Engineer: The target is a pentapeptide repeat-containing protein from Wenxinia, possibly a single domain of it: MTLPDLTPDCTRCDALCCSLLAFDEGEMFAFDKPAGQGCRHLCGTRCTVHDRLAEEGMHGCVRFDCQGAGQRLMQGLFAGQSWRDGPQVAERIASAFRDVRAVHAALDLLVLAGRLPLSAPAEADRRRLLSSLSADPADEAALAALATRAPEAHRFLRSLAGEVARGGAGR

The starting minibinder is: MSKKLYEMLNLPSSVKLELYSRLEDASRESDLPIEDIIEEYADEVKEEIKELKKYSKEEVKEVLNEIYDRYIN

The predicted pose of the binder on its target:
């Protein structure tokens, strides 16, 4: 069992956040963009304003972190494919992107929780969840099924907060 | 370009999880936009959590936004 890479590596991604995400013009984005359409600032696989996103009014892009979902998909289930290949492929990638992001957010949370002095039962539960959510799904359906388990990490953290409060606030 | 503020701050994991817990509870229990929730909570957590006192309200809001984006949204 190996924890997936939770750090974005855009050099191994196909600009998924620049294409798959919708922009709503306002405080977070300078213009409207429908989901699945390449951004006006996208050239090839590179954002031409990446080093000045805030100046361009693209605060949503400054804040966005796929937590490694982009490269995982483009190096794995969708290797050799692109959101540019057609709307059906783009929708499949978009759906998988949401699923991987849910799994990676849950994994990142479990990693953070591991830095606490957890009780032995809580640590065992954390490691069980971490192992389960670190699975490498063989196809899109298996990925979707795995993503439905991401809420288990949030439930674990809610139960953990209650235990910490009962066990002593000064720890 | 530069690392996100959340990653640059050397906050204890217990503080990060406390902030996560407050945001998760509030976002689950409220229909308010997350921006309004964060605005209200930034002052509160800054006063209650000693590790945050040395940061500006805007810096605390940035940390809260990043925690929301990373773990909740």
């Amino acid at each position: 069992m190996t924890l997936p890479d939770l750090t974005p590596d855009c050099t191994r991604c196909d600009a998924l956040c620049c294409s798959l995400l919708a922009f709503d013009e306002g405080e977070m984005f300078a213009f409207d963009k429908p989901a699945g359409q390449g951004c006006r600032h996208l050239c090839g696989t590179r954002c031409t304003v990446h080093d000045r996103l805030a100046e361009e009014g693209m605060h949503g892009c400054v804040r966005f972190d796929c937590q490694g979902a982009g490269q995982r998909l483009m190096q794995g289930l969708f290797a050799g494919q692109s959101w540019r290949d057609g709307p059906q492929v783009a929708e499949r990638i978009a759906s998988a992107f949401r699923d991987v992001r849910a799994v990676h957010a849950a994994l990142d949370l479990l990693v953070l929780a591991g830095r606490l002095p957890l009780s032995a039962p809580a640590e065992a539960d954390r490691r069980r969840l971490l192992s389960s959510l670190s699975a490498d799904p063989a196809d899109e359906a298996a990925l979707a099924a795995l993503a439905t388990r991401a809420p288990e990490a949030h439930r674990f953290l809610r139960s953990l907060a209650g235990e910490v409060a009962r066990g002593g606030a000064g720890r | 370009m530069s690392k996100k503020l959340y990653e640059m701050l050397n906050l204890p994991s217990s503080v990060k999880l406390e902030l996560y817990s407050r945001l998760e509870d509030a976002s689950r229990e409220s229909d308010l936009p997350i921006e309004d929730i964060i605005e209200e909570y930034a002052d509160e957590v800054k006063e209650e959590i000693k590790e945050l006192k040395k940061y500006s309200k805007e810096e605390v809001k940035e940390v809260l936004n990043e925690i929301y984006d990373r773990y909740i949204n």

Analyst: Every structure and binding outcome here is predicted from models of the two proteins together, not measured.

Engineer: What does Y20H do? The binder's Y20, in helix 2, rests against target L109, H154 and L157 and hydrogen-bonds to H154.

Analyst: The calculation strongly disfavors it, and finds no reliable binding position. Histidine is smaller and more polar, so it probably covers those leucines poorly.

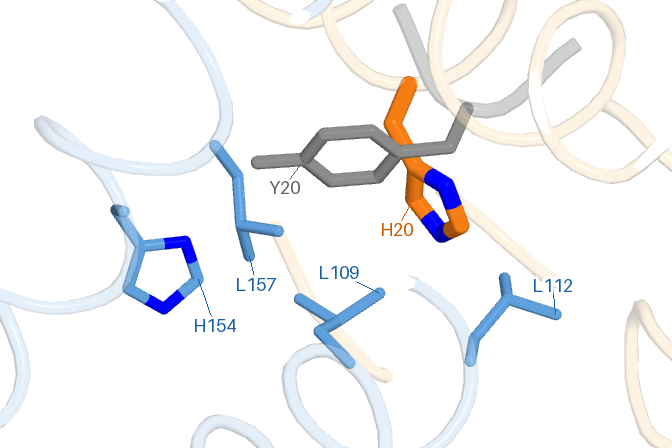
Y20H beside target L109, L112, H154 and L157, with the old side chain gray, the new one orange and target residues blue. Dashes in these pictures mark polar contacts in a single prediction; the text goes by what most predictions agree on, which may be fewer bonds.

Engineer: And S13A? That helix 2 serine lies against target R115.

Analyst: It is favored, and becomes the parent, the design that subsequent substitutions build on. A13 keeps R115 and adds target L112. Alanine suits a helix, and its methyl group plausibly makes a better neighbor for leucine.

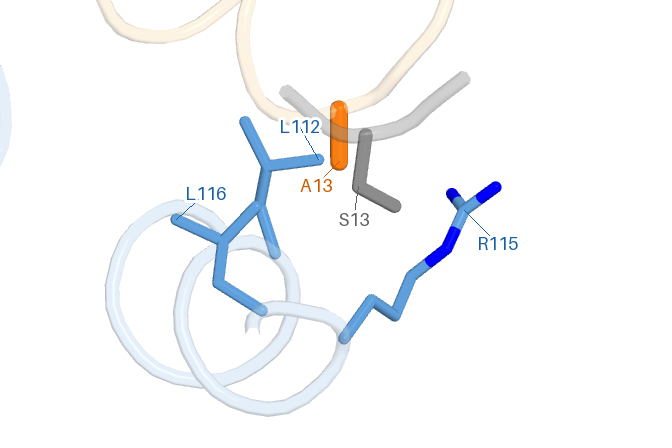
S13A with target L112, R115 and L116.

Engineer: Take A13G, S14T and Y71F together. A13 touches target L112 and R115, S14 grazes L116, and Y71, in helix 4, leans on D108 and L109.

Analyst: This variant is heavily disfavored, with no dependable complex. Glycine may loosen the helix, and phenylalanine lacks tyrosine's hydroxyl, but no single substitution can be blamed.

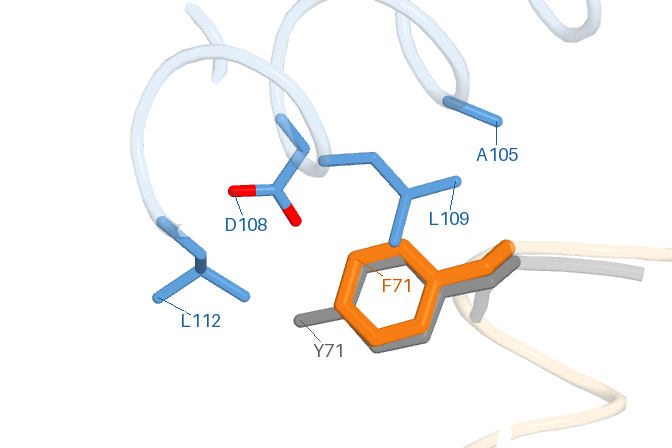
Y71F with target A105, D108, L109 and L112.

Engineer: What about S14K, Y20F and E24K? S14 skims target L116, Y20 contacts L109 and R158 and hydrogen-bonds to H154, and E24 forms a salt bridge with R158.

Analyst: The calculation goes sharply against them and cannot place the binder with confidence. Putting lysine opposite target R158 could turn attraction into repulsion, though the other changes may contribute.

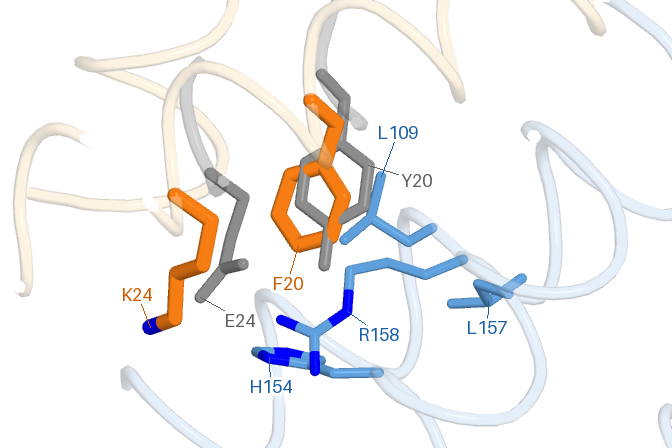
Y20F and E24K with target L109, H154, L157 and R158.

Engineer: How does D69E fare? The binder's D69, in helix 4, sits against target R63.

Analyst: It comes out favored and is carried forward. E69 only brushes target R63, F64 and R101, so the contacts offer little explanation. Glutamate's greater preference for helices might play a part.

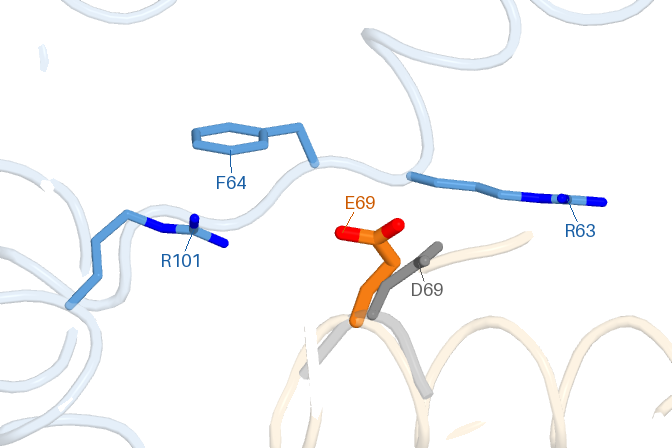
D69E with target R63, F64 and R101.

Engineer: Next door is R70Y. The binder's R70 forms salt bridges with target D65 and D108, and a backbone hydrogen bond with Q67.

Analyst: That one is disfavored. Y70 touches and hydrogen-bonds to target D65, but the binder shifts. Its Y71 gains target A105 and a hydrogen bond to D108, while its Y20 loses L157. The bulky ring may fit awkwardly, without making up for the lost salt bridges.

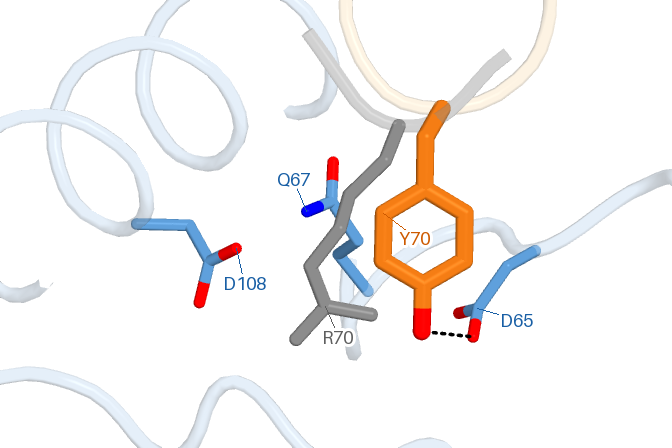
R70Y with target D65, Q67 and D108.

Engineer: Consider L17E. This helix 2 leucine nestles among target L112, A113, L116 and L157.

Analyst: It is disfavored by a wide margin, and no convincing complex emerges. Burying a carboxylate among nonpolar side chains likely costs it water without supplying a partner.

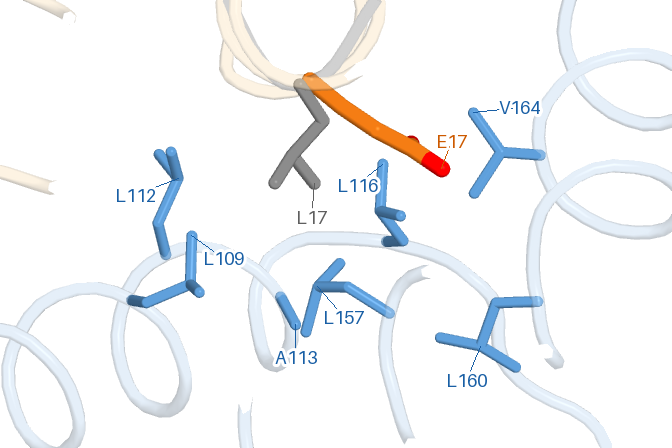
L17E, overlaid on the parent's pose, with target L109, L112, A113, L116, L157, L160 and V164.

Engineer: And Y20Q, replacing the tyrosine that covers target L109, H154 and L157 and hydrogen-bonds to H154?

Analyst: The calculation strongly disfavors glutamine, leaving the binder's placement uncertain. Together with histidine, this suggests that hydrogen-bonding ability cannot replace a broad ring here.

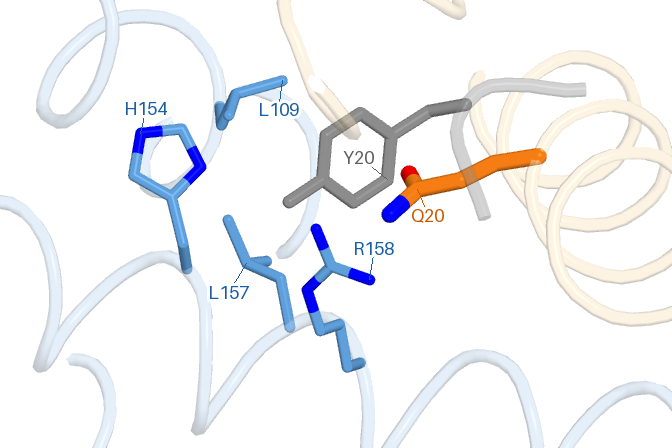
Y20Q with target L109, H154, L157 and R158.

Engineer: What of K16Q, Y20L and E24Y? K16 touches target L112 near the like-charged R115, Y20 has those same contacts, and E24 pairs with R158.

Analyst: The trio is severely disfavored, again without a trustworthy complex. Any relief of repulsion at position 16 is presumably outweighed by losing the ring at 20, the salt bridge at 24, or both.

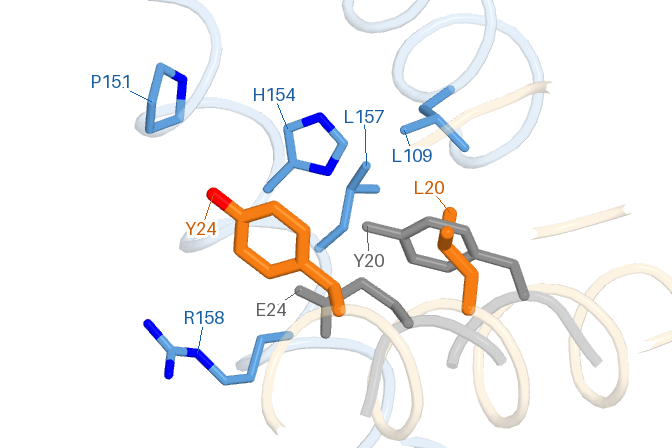
Y20L and E24Y with target L109, P151, H154, L157 and R158.

Engineer: Does N73Q matter? The binder's terminal asparagine hardly reaches target R101.

Analyst: The calculation is essentially indifferent, so the parent stays. Q73 makes no lasting contact with the target, as might be expected of a loose chain end.

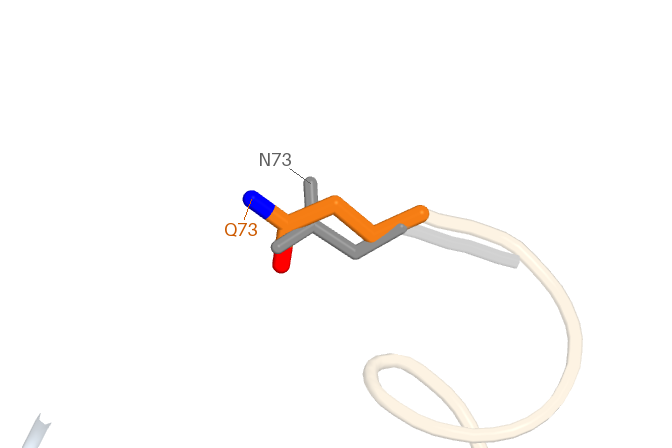
N73Q, with no target residue near enough to show.

Engineer: Now S14Q with Y20W. S14 grazes target L116, while Y20 lies on L109, H154 and L157, hydrogen-bonded to H154.

Analyst: The pair is favored and gives a new parent. Q14 reaches target V164. W20 keeps tyrosine's neighbors and adds R158, without the hydrogen bond. The binder's L17 trades target L112, A113 and L116 for L160, its K4 hydrogen-bonds to the backbone of F64, and its E7 nears the like-charged D65. The larger ring plausibly fills the site better, but Q14 may share the credit.

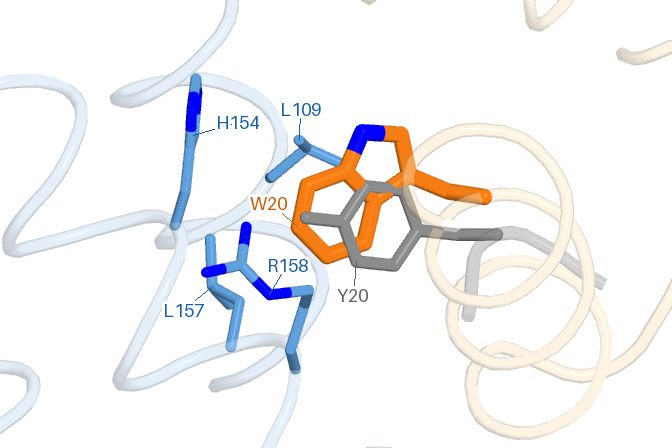
Y20W with target L109, H154, L157 and R158.

Engineer: How about K4L, R28K and E62D? K4, in helix 1, touches target R63 and hydrogen-bonds to the backbone of V62 and F64. R28 sits near target R158, and the binder's E62 forms a salt bridge with R63.

Analyst: They are strongly disfavored. L4 has no stable target contact, whereas K28 still faces a like charge and D62 keeps the salt bridge. Losing lysine's hydrogen bonds is the likeliest cause, though it isn't isolated.

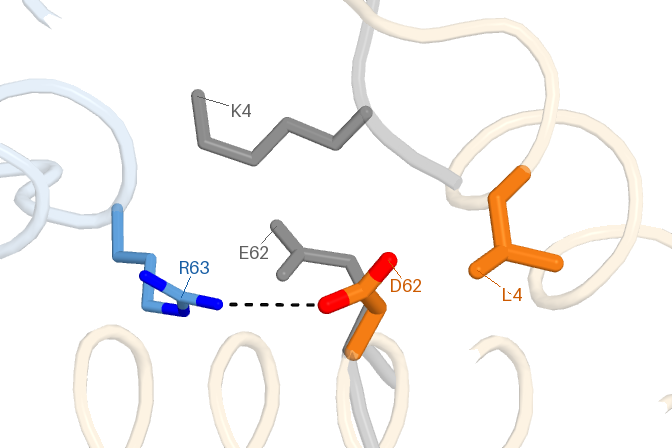
K4L and E62D near target R63, with the parent overlaid on the variant's pose.

Engineer: And A13R with E18I? A13 contacts target L112 and R115, and E18 lightly touches A161 and A165.

Analyst: The calculation disfavors this variant by a large margin. R13 keeps alanine's neighbors but brings positive charge beside target R115. I18 settles against target A165, and the binder's L17 loses L157. Crowding or repulsion at position 13 could be responsible, although I18 cannot be ruled out.

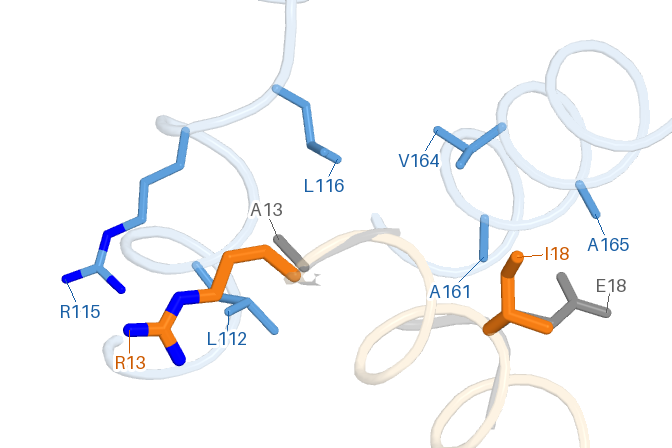
A13R and E18I with target L112, R115, L116, A161, V164 and A165.

Engineer: What happens with Y41K, E66Y and R70N? Y41, in helix 3, has no regular target contact. E66 just brushes target R63, and R70 touches Q67 and forms salt bridges with D65 and D108.

Analyst: This combination is favored and becomes the parent. K41 stays off the interface. Y66 rests on target R63 and hydrogen-bonds to D65. N70 touches target F64 and D65, and hydrogen-bonds to R101 and the backbone of R63 and D65. The binder's Y71 gains a hydrogen bond to target Q67, while its K4 loses the one to F64.

A compact amide may suit this target loop where tyrosine at 70 does not, with the new hydrogen bonds offsetting the lost salt bridges. The contribution of each substitution remains unresolved.

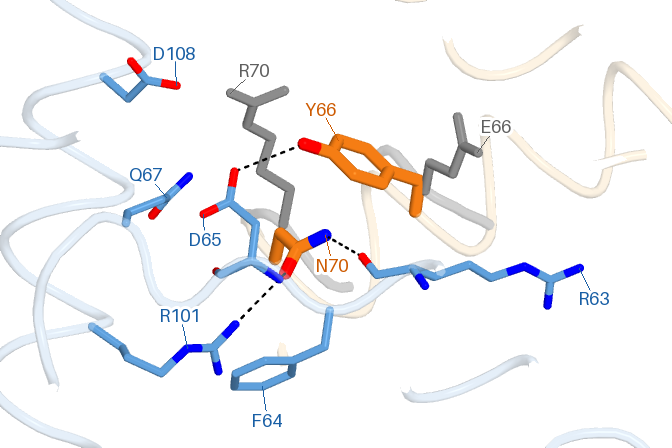
R70N and E66Y with target R63, F64, D65, Q67, R101 and D108.

Engineer: What about going back with E69D? E69 now lies against target F64 and has a backbone hydrogen bond with R101.

Analyst: It is neither favored nor disfavored, so E69 is retained. D69 keeps that hydrogen bond and exchanges the F64 contact for a salt bridge with target R63. Glutamate's earlier advantage seems to depend on its surroundings.

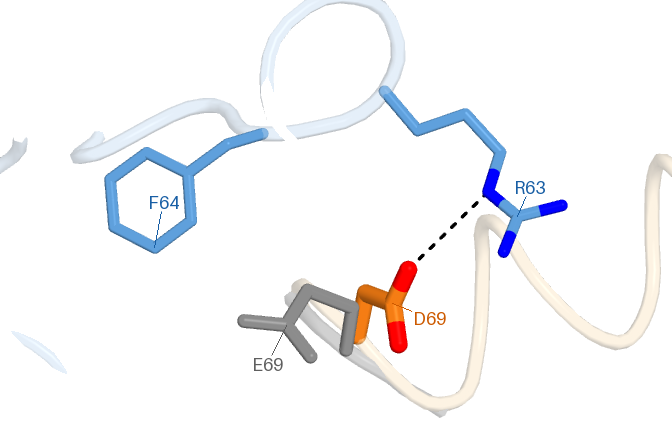
E69D with target R63 and F64.

Engineer: Which design is best overall?

Analyst: The one carrying S13A, S14Q, Y20W, Y41K, E66Y, D69E and R70N. The calculation greatly favors it over the start and models its interface with confidence. Its sequence is: MSKKLYEMLNLPAQVKLELWSRLEDASRESDLPIEDIIEEKADEVKEEIKELKKYSKEEVKEVLNYIYENYIN

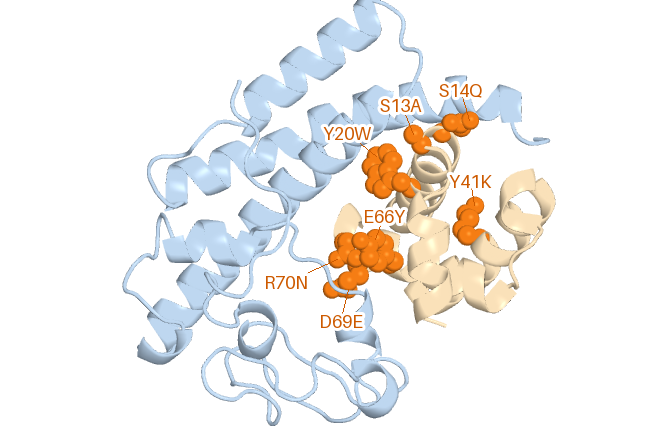
The whole final complex, with the target pale blue, the binder pale orange and side chains changed from the start as orange spheres.

Engineer: So what does this target want from a binder?

Analyst: On the binder's helix 2, the predictions favor a large aromatic at 20 against target L109, H154, L157 and R158, a nonpolar leucine at 17, and a small alanine at 13 beside L112 and R115. Glutamine at 14, favored together with W20, reaches target V164. The binder's E24 and D25 complement target R158, though neither is varied alone.

On helix 4, they favor the pairing of Y66 and N70, which hydrogen-bond to the target's surface around D65, in a design that retains Y71 against Q67, A105, D108 and L109. Either acid serves at 69 in that setting.

They disfavor a negative charge at 17, histidine or glutamine at 20, and tyrosine at 70. On the weaker evidence of combined substitutions, they also argue against glycine or arginine at 13, losing the acid at 24, and replacing K4 with leucine.